The target is a ferritin/DPS domain-containing protein from Candidatus Paracaedibacteraceae.

Target sequence: MIIDIGIDKKGRKVVVDAALRVLADTFILSLKTRNYHWNITGIHFKYLHEFFQEIYESLDAAGDEIAERIRALGFYCPASYTEFMAISAIKEEKGSLESMDMVRRLVLDIELLIRRTNEVKTVALSVDDDATADLMIGRLQELGKFAWMLRSHLE

Starting minibinder: QEDESEEIIRLIAEFVNFLRENGYDPEEIRKIIRDILDAAEDDVEARIERIREFIEKFKEEKAQ

Predicted starting complex, target first:
Amino acid sequence: MIIDIGIDKKGRKVVVDAALRVLADTFILSLKTRNYHWNITGIHFKYLHEFFQEIYESLDAAGDEIAERIRALGFYCPASYTEFMAISAIKEEKGSLESMDMVRRLVLDIELLIRRTNEVKTVALSVDDDATADLMIGRLQELGKFAWMLRSHLE
Amino acid sequence: QEDESEEIIRLIAEFVNFLRENGYDPEEIRKIIRDILDAAEDDVEARIERIREFIEKFKEEKAQ
């Protein structure tokens, strides 16, 4: 059955290709934030331990929403870390870090994700995919709040 | 689904922003982007080159 939602296949494909990168970033960053949640120590432990959990739970919920939007646009949604690693711009975390280095790296990663999410929004609007653009706008609002709150720990 | 797909996305997003900054309304932008997508090749490298050529020609014609 042919999808007929007012966006042709070429338009839906370019949106999906853009959204897949944000999906991959979201899953990689979720695990990276869990790494910080598990390994955080020091004077800020209680607040950051809990705040990192809020962040990765938000990223997990977003991953589901983005993946389902890709499916609604009529394309296969990859669901393996090998495929995500191939297209994500987020670098995995290895080794131990001090708490403020975790925060610093998370701010940079969230800002990178914000920029890539903006690209998806722009592409979606350009092909009349308001539903995908609206999803991205919601992501931008939440990511922006997290970036601000994290940055506030850094002076 | 690699670095080249990211280049296509970046080029399109940058061009849309250029069009907005130059006074094109959303419907005009959608028509222009549809022309780009309709002209694109199946080979990713060829698609990137076609998109670049389209954008350059568009900007050249607007400058006249």
């Amino acid at each position: 059955m042919i999808i007929d939602i007012g966006i042709d296949k070429k338009g839906r494909k370019v949106v999906v290709d853009a959204a897949l990168r944000v999906l991959a970033d979201t899953f990689i960053l979720s695990l990276k934030t869990r790494n910080y949640h598990w390994n955080i120590t020091g004077i800020h432990f209680k607040y950051l331990h809990e705040f990192f959990q809020e962040i990765y739970e938000s990223l997990d919920a977003a991953g589901d929403e983005i993946a389902e939007r890709i499916r609604a646009l009529g394309f296969y949604c990859p669901a393996s870390y090998t495929e995500f690693m191939a297209i994500s711009a987020i670098k995995e975390e290895k080794g131990s870090l001090e708490s403020m280095d975790m925060v610093r790296r998370l701010v940079l990663d969230i800002e990178l994700l914000i920029r890539r999410t903006n690209e998806v929004k722009t592409v979606a609007l350009s092909v009349d995919d308001d539903a995908t653009a609206d999803l991205m706008i919601g992501r931008l609002q939440e990511l922006g709040k997290f970036a601000w709150m994290l940055r506030s720990h850094l002076e | 689904q690699e670095d080249e797909s990211e280049e296509i996305i970046r080029l399109i997003a940058e061009f849309v922003n250029f069009l907005r900054e130059n006074g094109y309304d959303p419907e005009e932008i959608r028509k222009i982007i549809r022309d780009i997508l309709d002209a694109a090749e199946d080979d990713v490298e060829a698609r990137i080159e076609r998109i670049r050529e389209f954008i350059e020609k568009f900007k050249e014609e607007k400058a006249q």

All structures and binding effects described here are predictions, and none has been measured.

## Variant 1: E2D + L37R

The binder carrying E2D + L37R is predicted to bind far less well than the starting design. Originally, E2 in the binder's first helix makes a backbone hydrogen bond with the target's R21. L37, in the second helix, makes one with the target's K10 and also packs against it. The variant has no reliable docked position, so its contacts can't be read. Trading a nonpolar leucine for a positive charge beside a lysine could be costly, but E2D may share the blame. The starting sequence remains the working design.

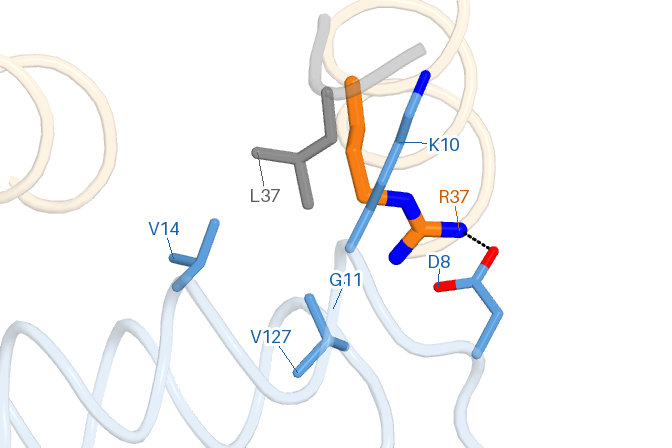
L37R near the target's K10, G11 and V14, with the old side chain in gray, the new one in orange and target residues in blue. Here and below, any dashes link polar atoms that lie close in one sampled model; the discussion ignores those that don't recur across predictions.

## Variant 2: E2D + E6L

Under E2D + E6L, the interface is expected to weaken. The binder's E6 lies against the target's R21 and forms a salt bridge with its R116, a charge pairing that leucine cannot make. Aspartate keeps the charge at position 2 but shortens its reach. Either could matter, and the complex is too uncertain to say which. Both mutations are dropped.

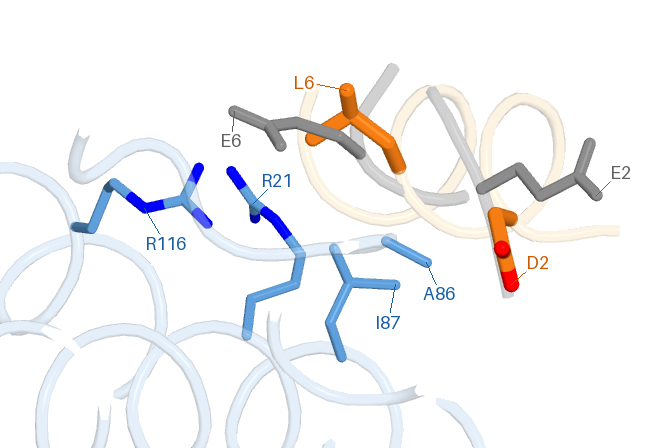
E6L and E2D with the target's R21, I87 and R116.

## Variant 3: S5I

The bottom line on S5I is improved predicted binding. The small serine in the first helix only grazes the target's R21, whereas isoleucine packs against both R21 and the target's D17. Charged residues have carbon stems behind their polar tips, and the larger nonpolar side chain probably gains by covering them. S5I joins the working design.

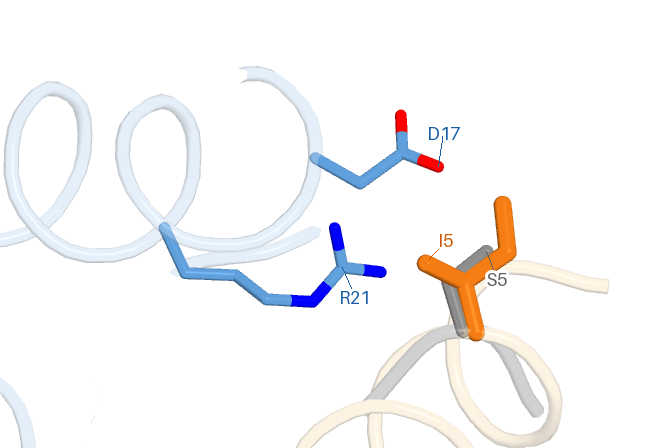
S5I beside the target's D17 and R21.

## Variant 4: E6R + R20E

For E6R + R20E, the computed effect on binding is strongly unfavorable. In the working design, E6 forms salt bridges with the target's R21 and R116. Arginine loses them and merely brushes R21, as one might expect of a positive charge among positive neighbors. The binder's R20 had only a faint touch on the target's T122 and L125, and glutamate there makes no lasting contact. The binder's V16 also loses its packing on the target's S126. The broken salt bridges are the likeliest cause, though the mutations aren't tested apart. Neither is kept.

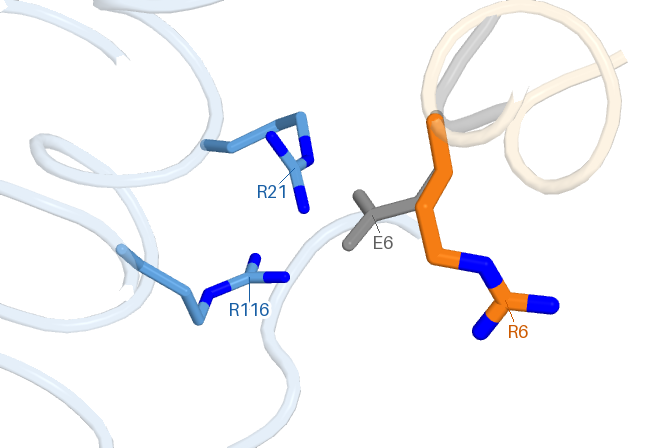
E6R facing the target's R21 and R116.

## Variant 5: R30Q + R34K

Introduced into the second helix, R30Q + R34K is a predicted improvement for binding. R30 packs on the target's S126 and D128, with a salt bridge to D128. Glutamine gives up that bridge, keeps the packing and adds a hydrogen bond to the backbone of the target's L125. Meanwhile, K34 pairs with the target's D8, where R34 had no stable partner. Either new interaction could account for the gain, and both mutations carry forward.

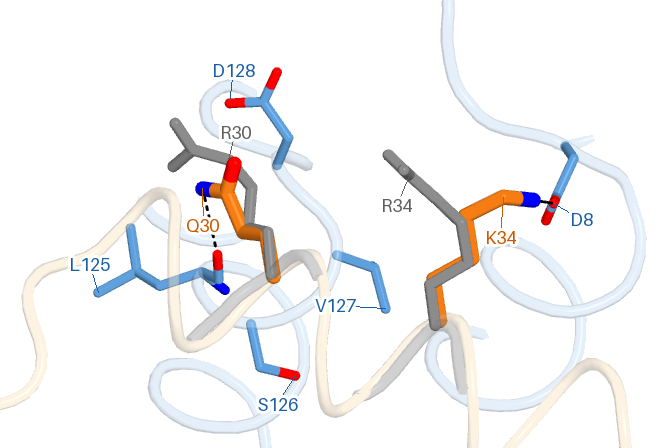
R30Q and R34K with the target's D8, L125, S126 and D128.

## Variant 6: E2Y + A13N

With E2Y + A13N, the binder is predicted to fall far short of the working design. By now E2 has a salt bridge and a backbone hydrogen bond with the target's R21, and it rests on the target's I87. The binder's A13 sits lightly against the target's E119, T122 and V123. Tyrosine removes the charge at one site, and asparagine adds polar bulk at the other. The variant can't be placed on the target with confidence, so both explanations are tentative. It is set aside.

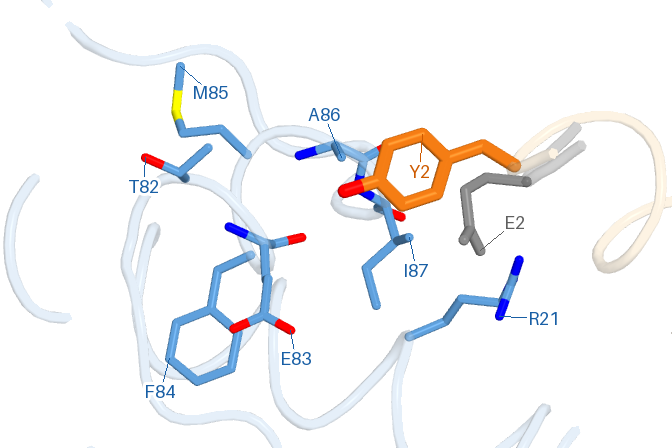
E2Y near the target's R21 and I87, with the variant laid onto the earlier design's pose.

## Variant 7: I12P

Under I12P, the modelled interface becomes much weaker. The binder's I12 makes only glancing contact with the target's V14, V123 and S126, and the variant has no dependable binding position. The damage is probably structural: proline lacks the backbone NH that a helix needs, and here it lands in the middle of the first helix. Isoleucine stays.

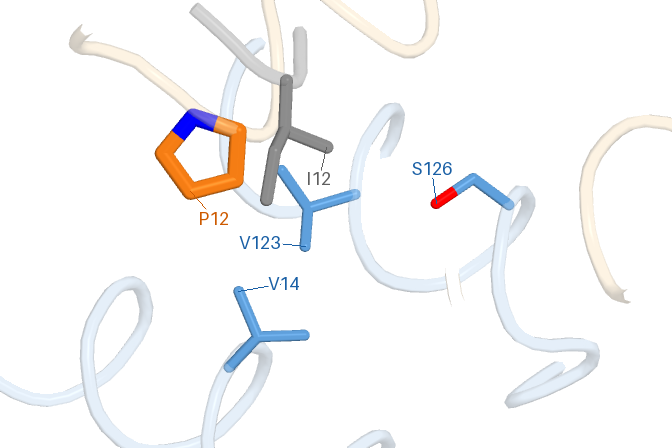
I12P near the target's V14, V123 and S126, overlaid on the earlier design's pose.

## Variant 8: P26K + D42G

The net result of P26K + D42G is better predicted binding. P26, early in the second helix, has no steady hold on the target, but lysine forms a salt bridge with the target's D130. Position 42, in a binder loop, stays out of contact before and after.

Elsewhere, the binder's Q30 gains a hydrogen bond to the target's D128 and its E41 pairs with the target's K10, while its L37 slips off the target's V14. The lysine is the most direct explanation, but glycine could help by letting the loop adjust. Both enter the working design.

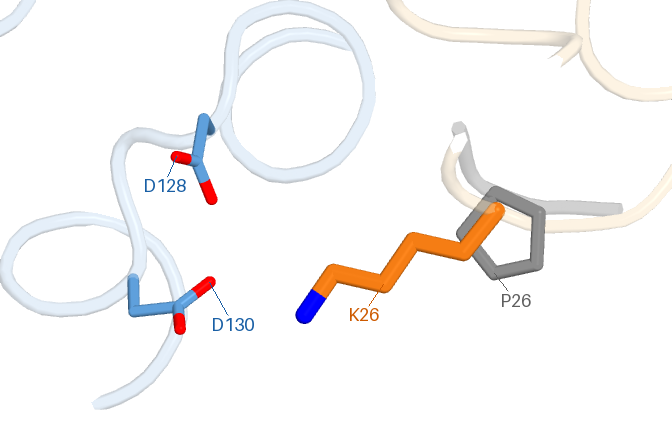
P26K beside the target's D128 and D130.

## Variant 9: E2M + L37F

The predicted effect of E2M + L37F is very unfavorable for binding. Methionine at position 2 still lies on the target's I87 but loses the salt bridge and backbone hydrogen bond to its R21. Nearby, the binder's I5 stops packing on R21 as its E6 starts to. F37 preserves leucine's contacts with the target's K10 and also reaches its V14. The visible losses cluster around R21, although the bulky ring may have a cost that the contacts don't reveal. The working design is unchanged.

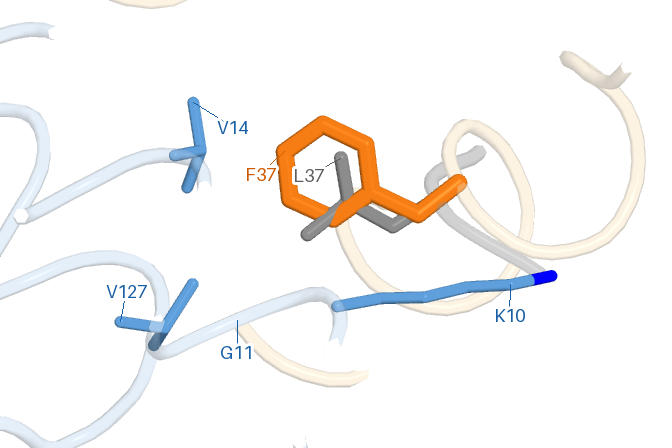
L37F with the target's K10, G11, V14 and V127.

## Variant 10: A13M + K26Y

Added to the working design, A13M + K26Y is a major setback for predicted binding. M13 packs on the target's E119 and T122, which alanine touched only lightly. Y26 packs on the target's L125 but forfeits the salt bridge to its D130. The binder also loses the hydrogen bond from Q30 to the target's D128 and the packing of I33 on the target's S126. The new packing apparently can't make up for a loosened second helix, and either mutation might be responsible. Both are discarded.

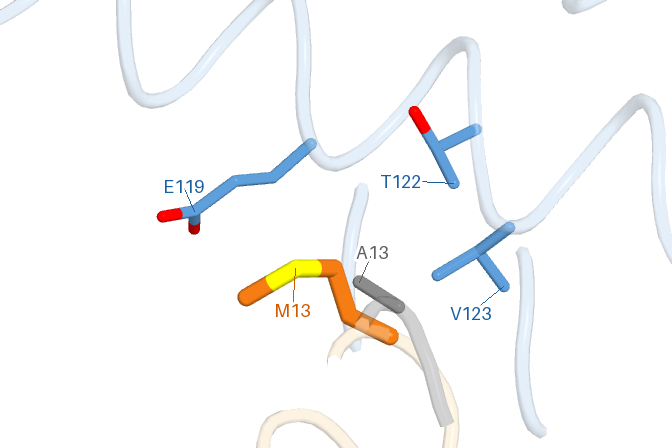
A13M against the target's E119, T122 and V123.

## Variant 11: L37M

Carrying L37M alone, the binder is expected to underperform the working design. Methionine keeps the backbone hydrogen bond with the target's K10, but its side chain packs on the target's V14 instead of K10. Since both residues are nonpolar, the result suggests that shape matters here, with branched leucine fitting better than a flexible, unbranched chain. L37 is retained.

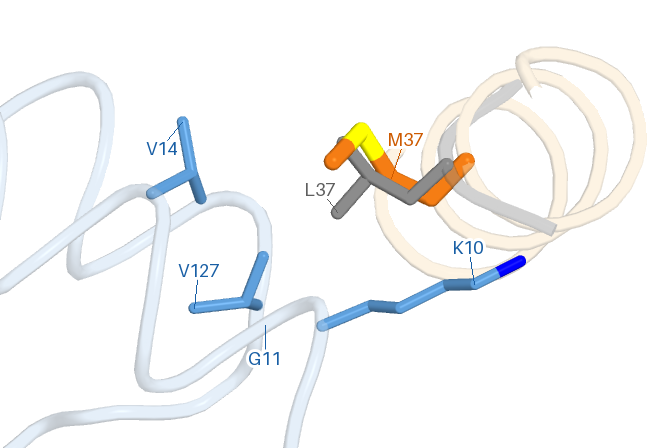
L37M near the target's K10 and V14.

## Variant 12: I33V + I48L

Under I33V + I48L, the interface is predicted to strengthen. Valine at position 33 packs on the target's S126 just as isoleucine did, and position 48, in the third helix, has no steady target contact with either residue. The contacts don't explain the gain, which might come from subtler packing within the binder. Both mutations are adopted.

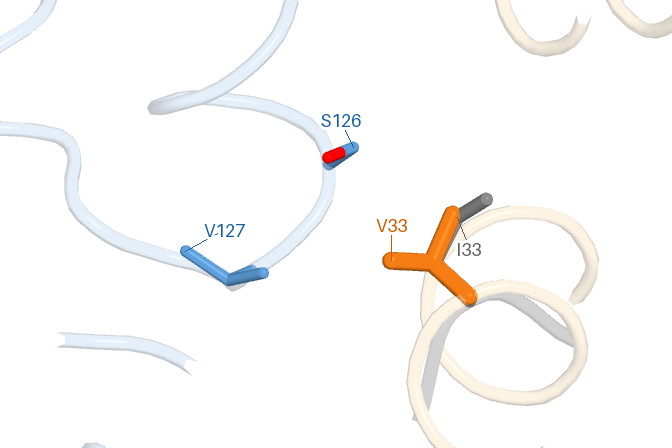
I33V next to the target's S126 and V127.

## Variant 13: E6D + I8T

The upshot of E6D + I8T is essentially unchanged predicted binding. The shorter aspartate keeps the salt bridges to the target's R21 and R116 and no longer sits close to the target's like-charged E119. The binder's position 8 stays off the interface. However, the binder's E2 loses its hold on the target's R21 and I87. Gains and losses may cancel, or E2's contacts may be dispensable here. The working design keeps E6 and I8.

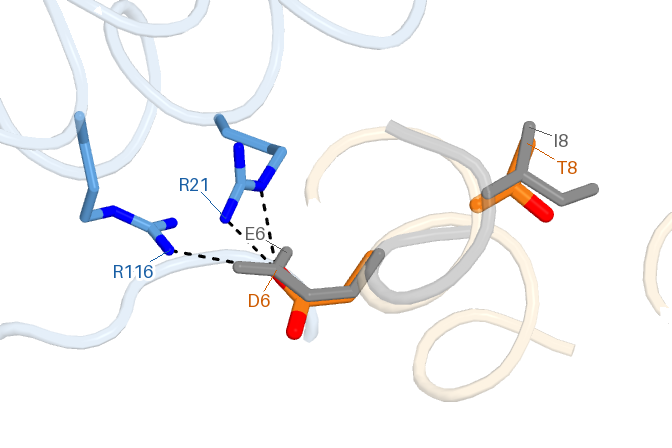
E6D and I8T, with the target's R21 and R116.

## Variant 14: E2Q + L37D

For E2Q + L37D, the modelled effect on binding is sharply unfavorable. Glutamine is about the size of glutamate and still rests on the target's I87, but it loses the bonds to the target's R21. Leucine, which in the working design packs on the target's K10 and V14, gives way to an aspartate that hardly reaches K10.

The binder's E41 also loses its salt bridge to K10, and its I9 comes off the target's D17, though its I12 gains packing on the target's V123. Both ends of the interface seem to suffer, and an opposite charge beside K10 appears no substitute for leucine's fit. Neither mutation is kept.

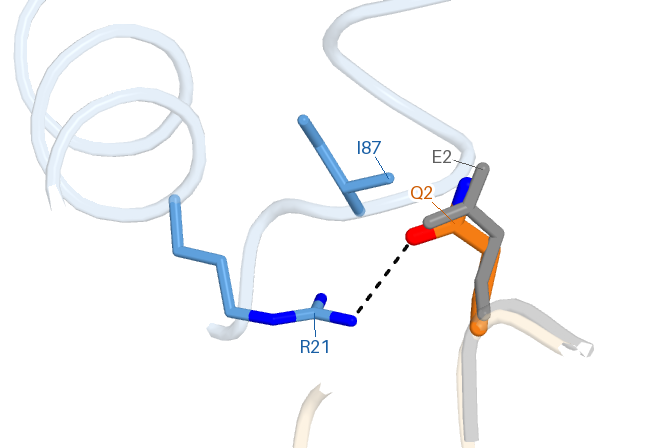
E2Q beside the target's R21 and I87.

## Variant 15: E53Q

Introduced into the third helix, E53Q is a neutral change for predicted binding. Neither glutamate nor glutamine makes lasting contact with the target, so removing this charge probably leaves the interface undisturbed. E53 stays.

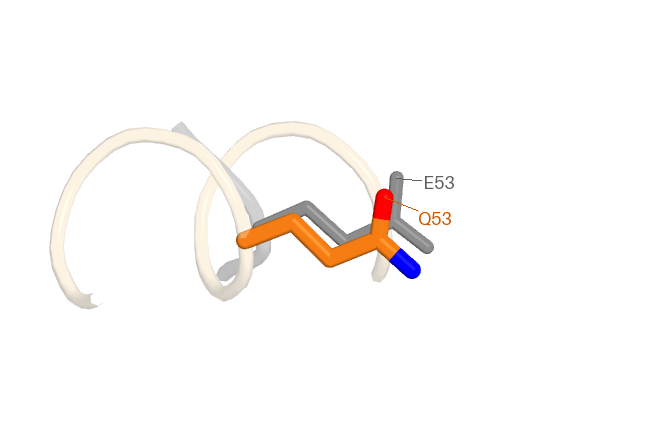
E53Q, with no target residue close enough to be drawn.

## Variant 16: R20S + K26E

The binder bearing R20S + K26E is computed to bind much worse than the working design. R20 only skims the target's T122, but K26 pairs with the target's D130, and glutamate would turn that attraction into repulsion. This is plausible but unconfirmed, since the variant finds no convincing position on the target and R20S could contribute. Both mutations are left behind.

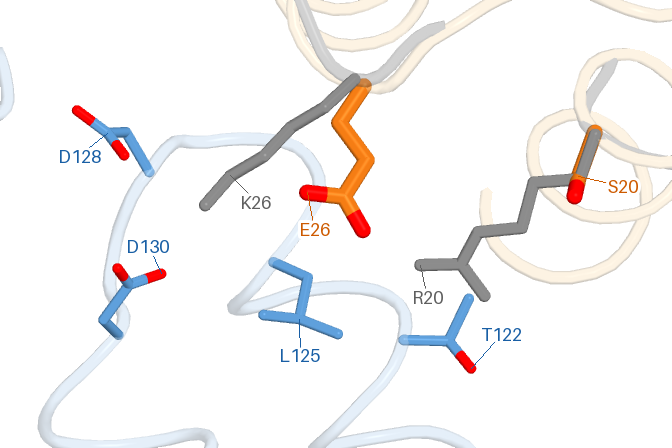
K26E and R20S near the target's T122, L125, D128 and D130, superimposed on the earlier design's pose.

## Variant 17: Q1D

Under Q1D, the interface is expected to be neither stronger nor weaker. The binder's first residue lies ahead of the helix and holds no steady target contact in either form, so the added charge seems to find no partner. Q1 is retained.

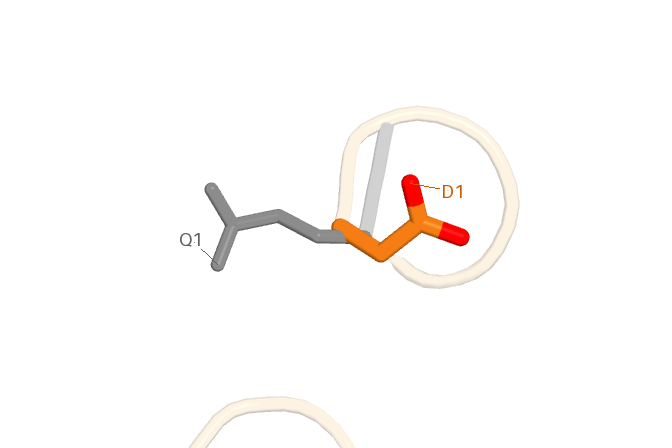
Q1D, with no target residue near enough to appear.

## Variant 18: E41I

The bottom line on E41I is that predicted binding is about the same. In the binder's loop, E41 forms a salt bridge with the target's K10, which isoleucine only brushes. The bridge seems to be worth little, as is often true of charge pairs exposed to water. The working design keeps E41.

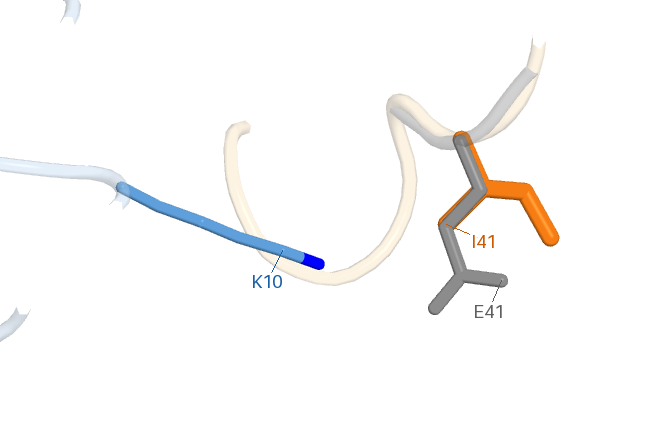
E41I near the target's K10.

## The final design

The best design is variant 12, which carries S5I + P26K + R30Q + I33V + R34K + D42G + I48L. Its interface is modelled with confidence, and it is predicted to bind far better than the starting sequence.

Final sequence: QEDEIEEIIRLIAEFVNFLRENGYDKEEIQKIVKDILDAAEGDVEARLERIREFIEKFKEEKAQ

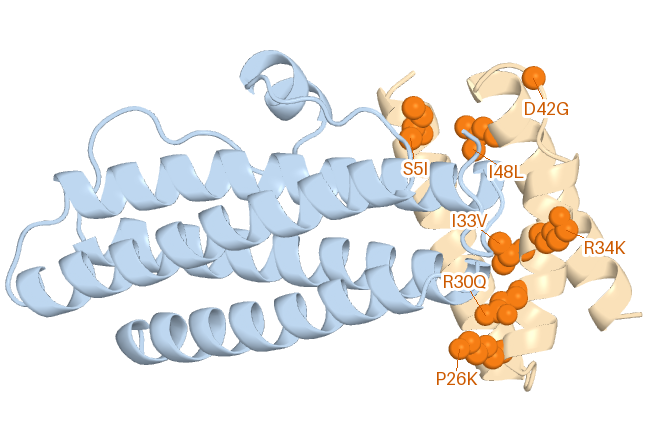
The whole final complex, with the target in pale blue, the binder in pale orange and the side chains that differ from the start as orange spheres.

## What this target wants

Along the binder's first helix, the predictions favor acidic and nonpolar side chains around the target's R21. Position 6 suits glutamate or aspartate, pairing with the target's R21 and R116, while isoleucines at 5 and 9 cover its D17 and R21. Glutamate is the safest choice at 2, though it was never replaced alone and one variant loses its contacts at no net cost. The binder's compact A13 and V16 sit against the target's T122.

Along the second helix, they favor lysines at 26 and 34, facing the target's D130 and D8, and a hydrogen-bonding glutamine at 30, by its L125 and D128. Valine at 33 lies on the target's S126. These all arrived in paired mutations, so their individual worth is uncertain. Position 37 prefers leucine against the target's K10 and V14, and even methionine falls short. Positions 1, 41 and 53 tolerate the changes tried.

The predictions argue against proline in the middle of the first helix. With less certainty, they also disfavor removing or reversing the charges at 2, 6 and 26, enlarging A13, replacing R20, or putting a charge at 37.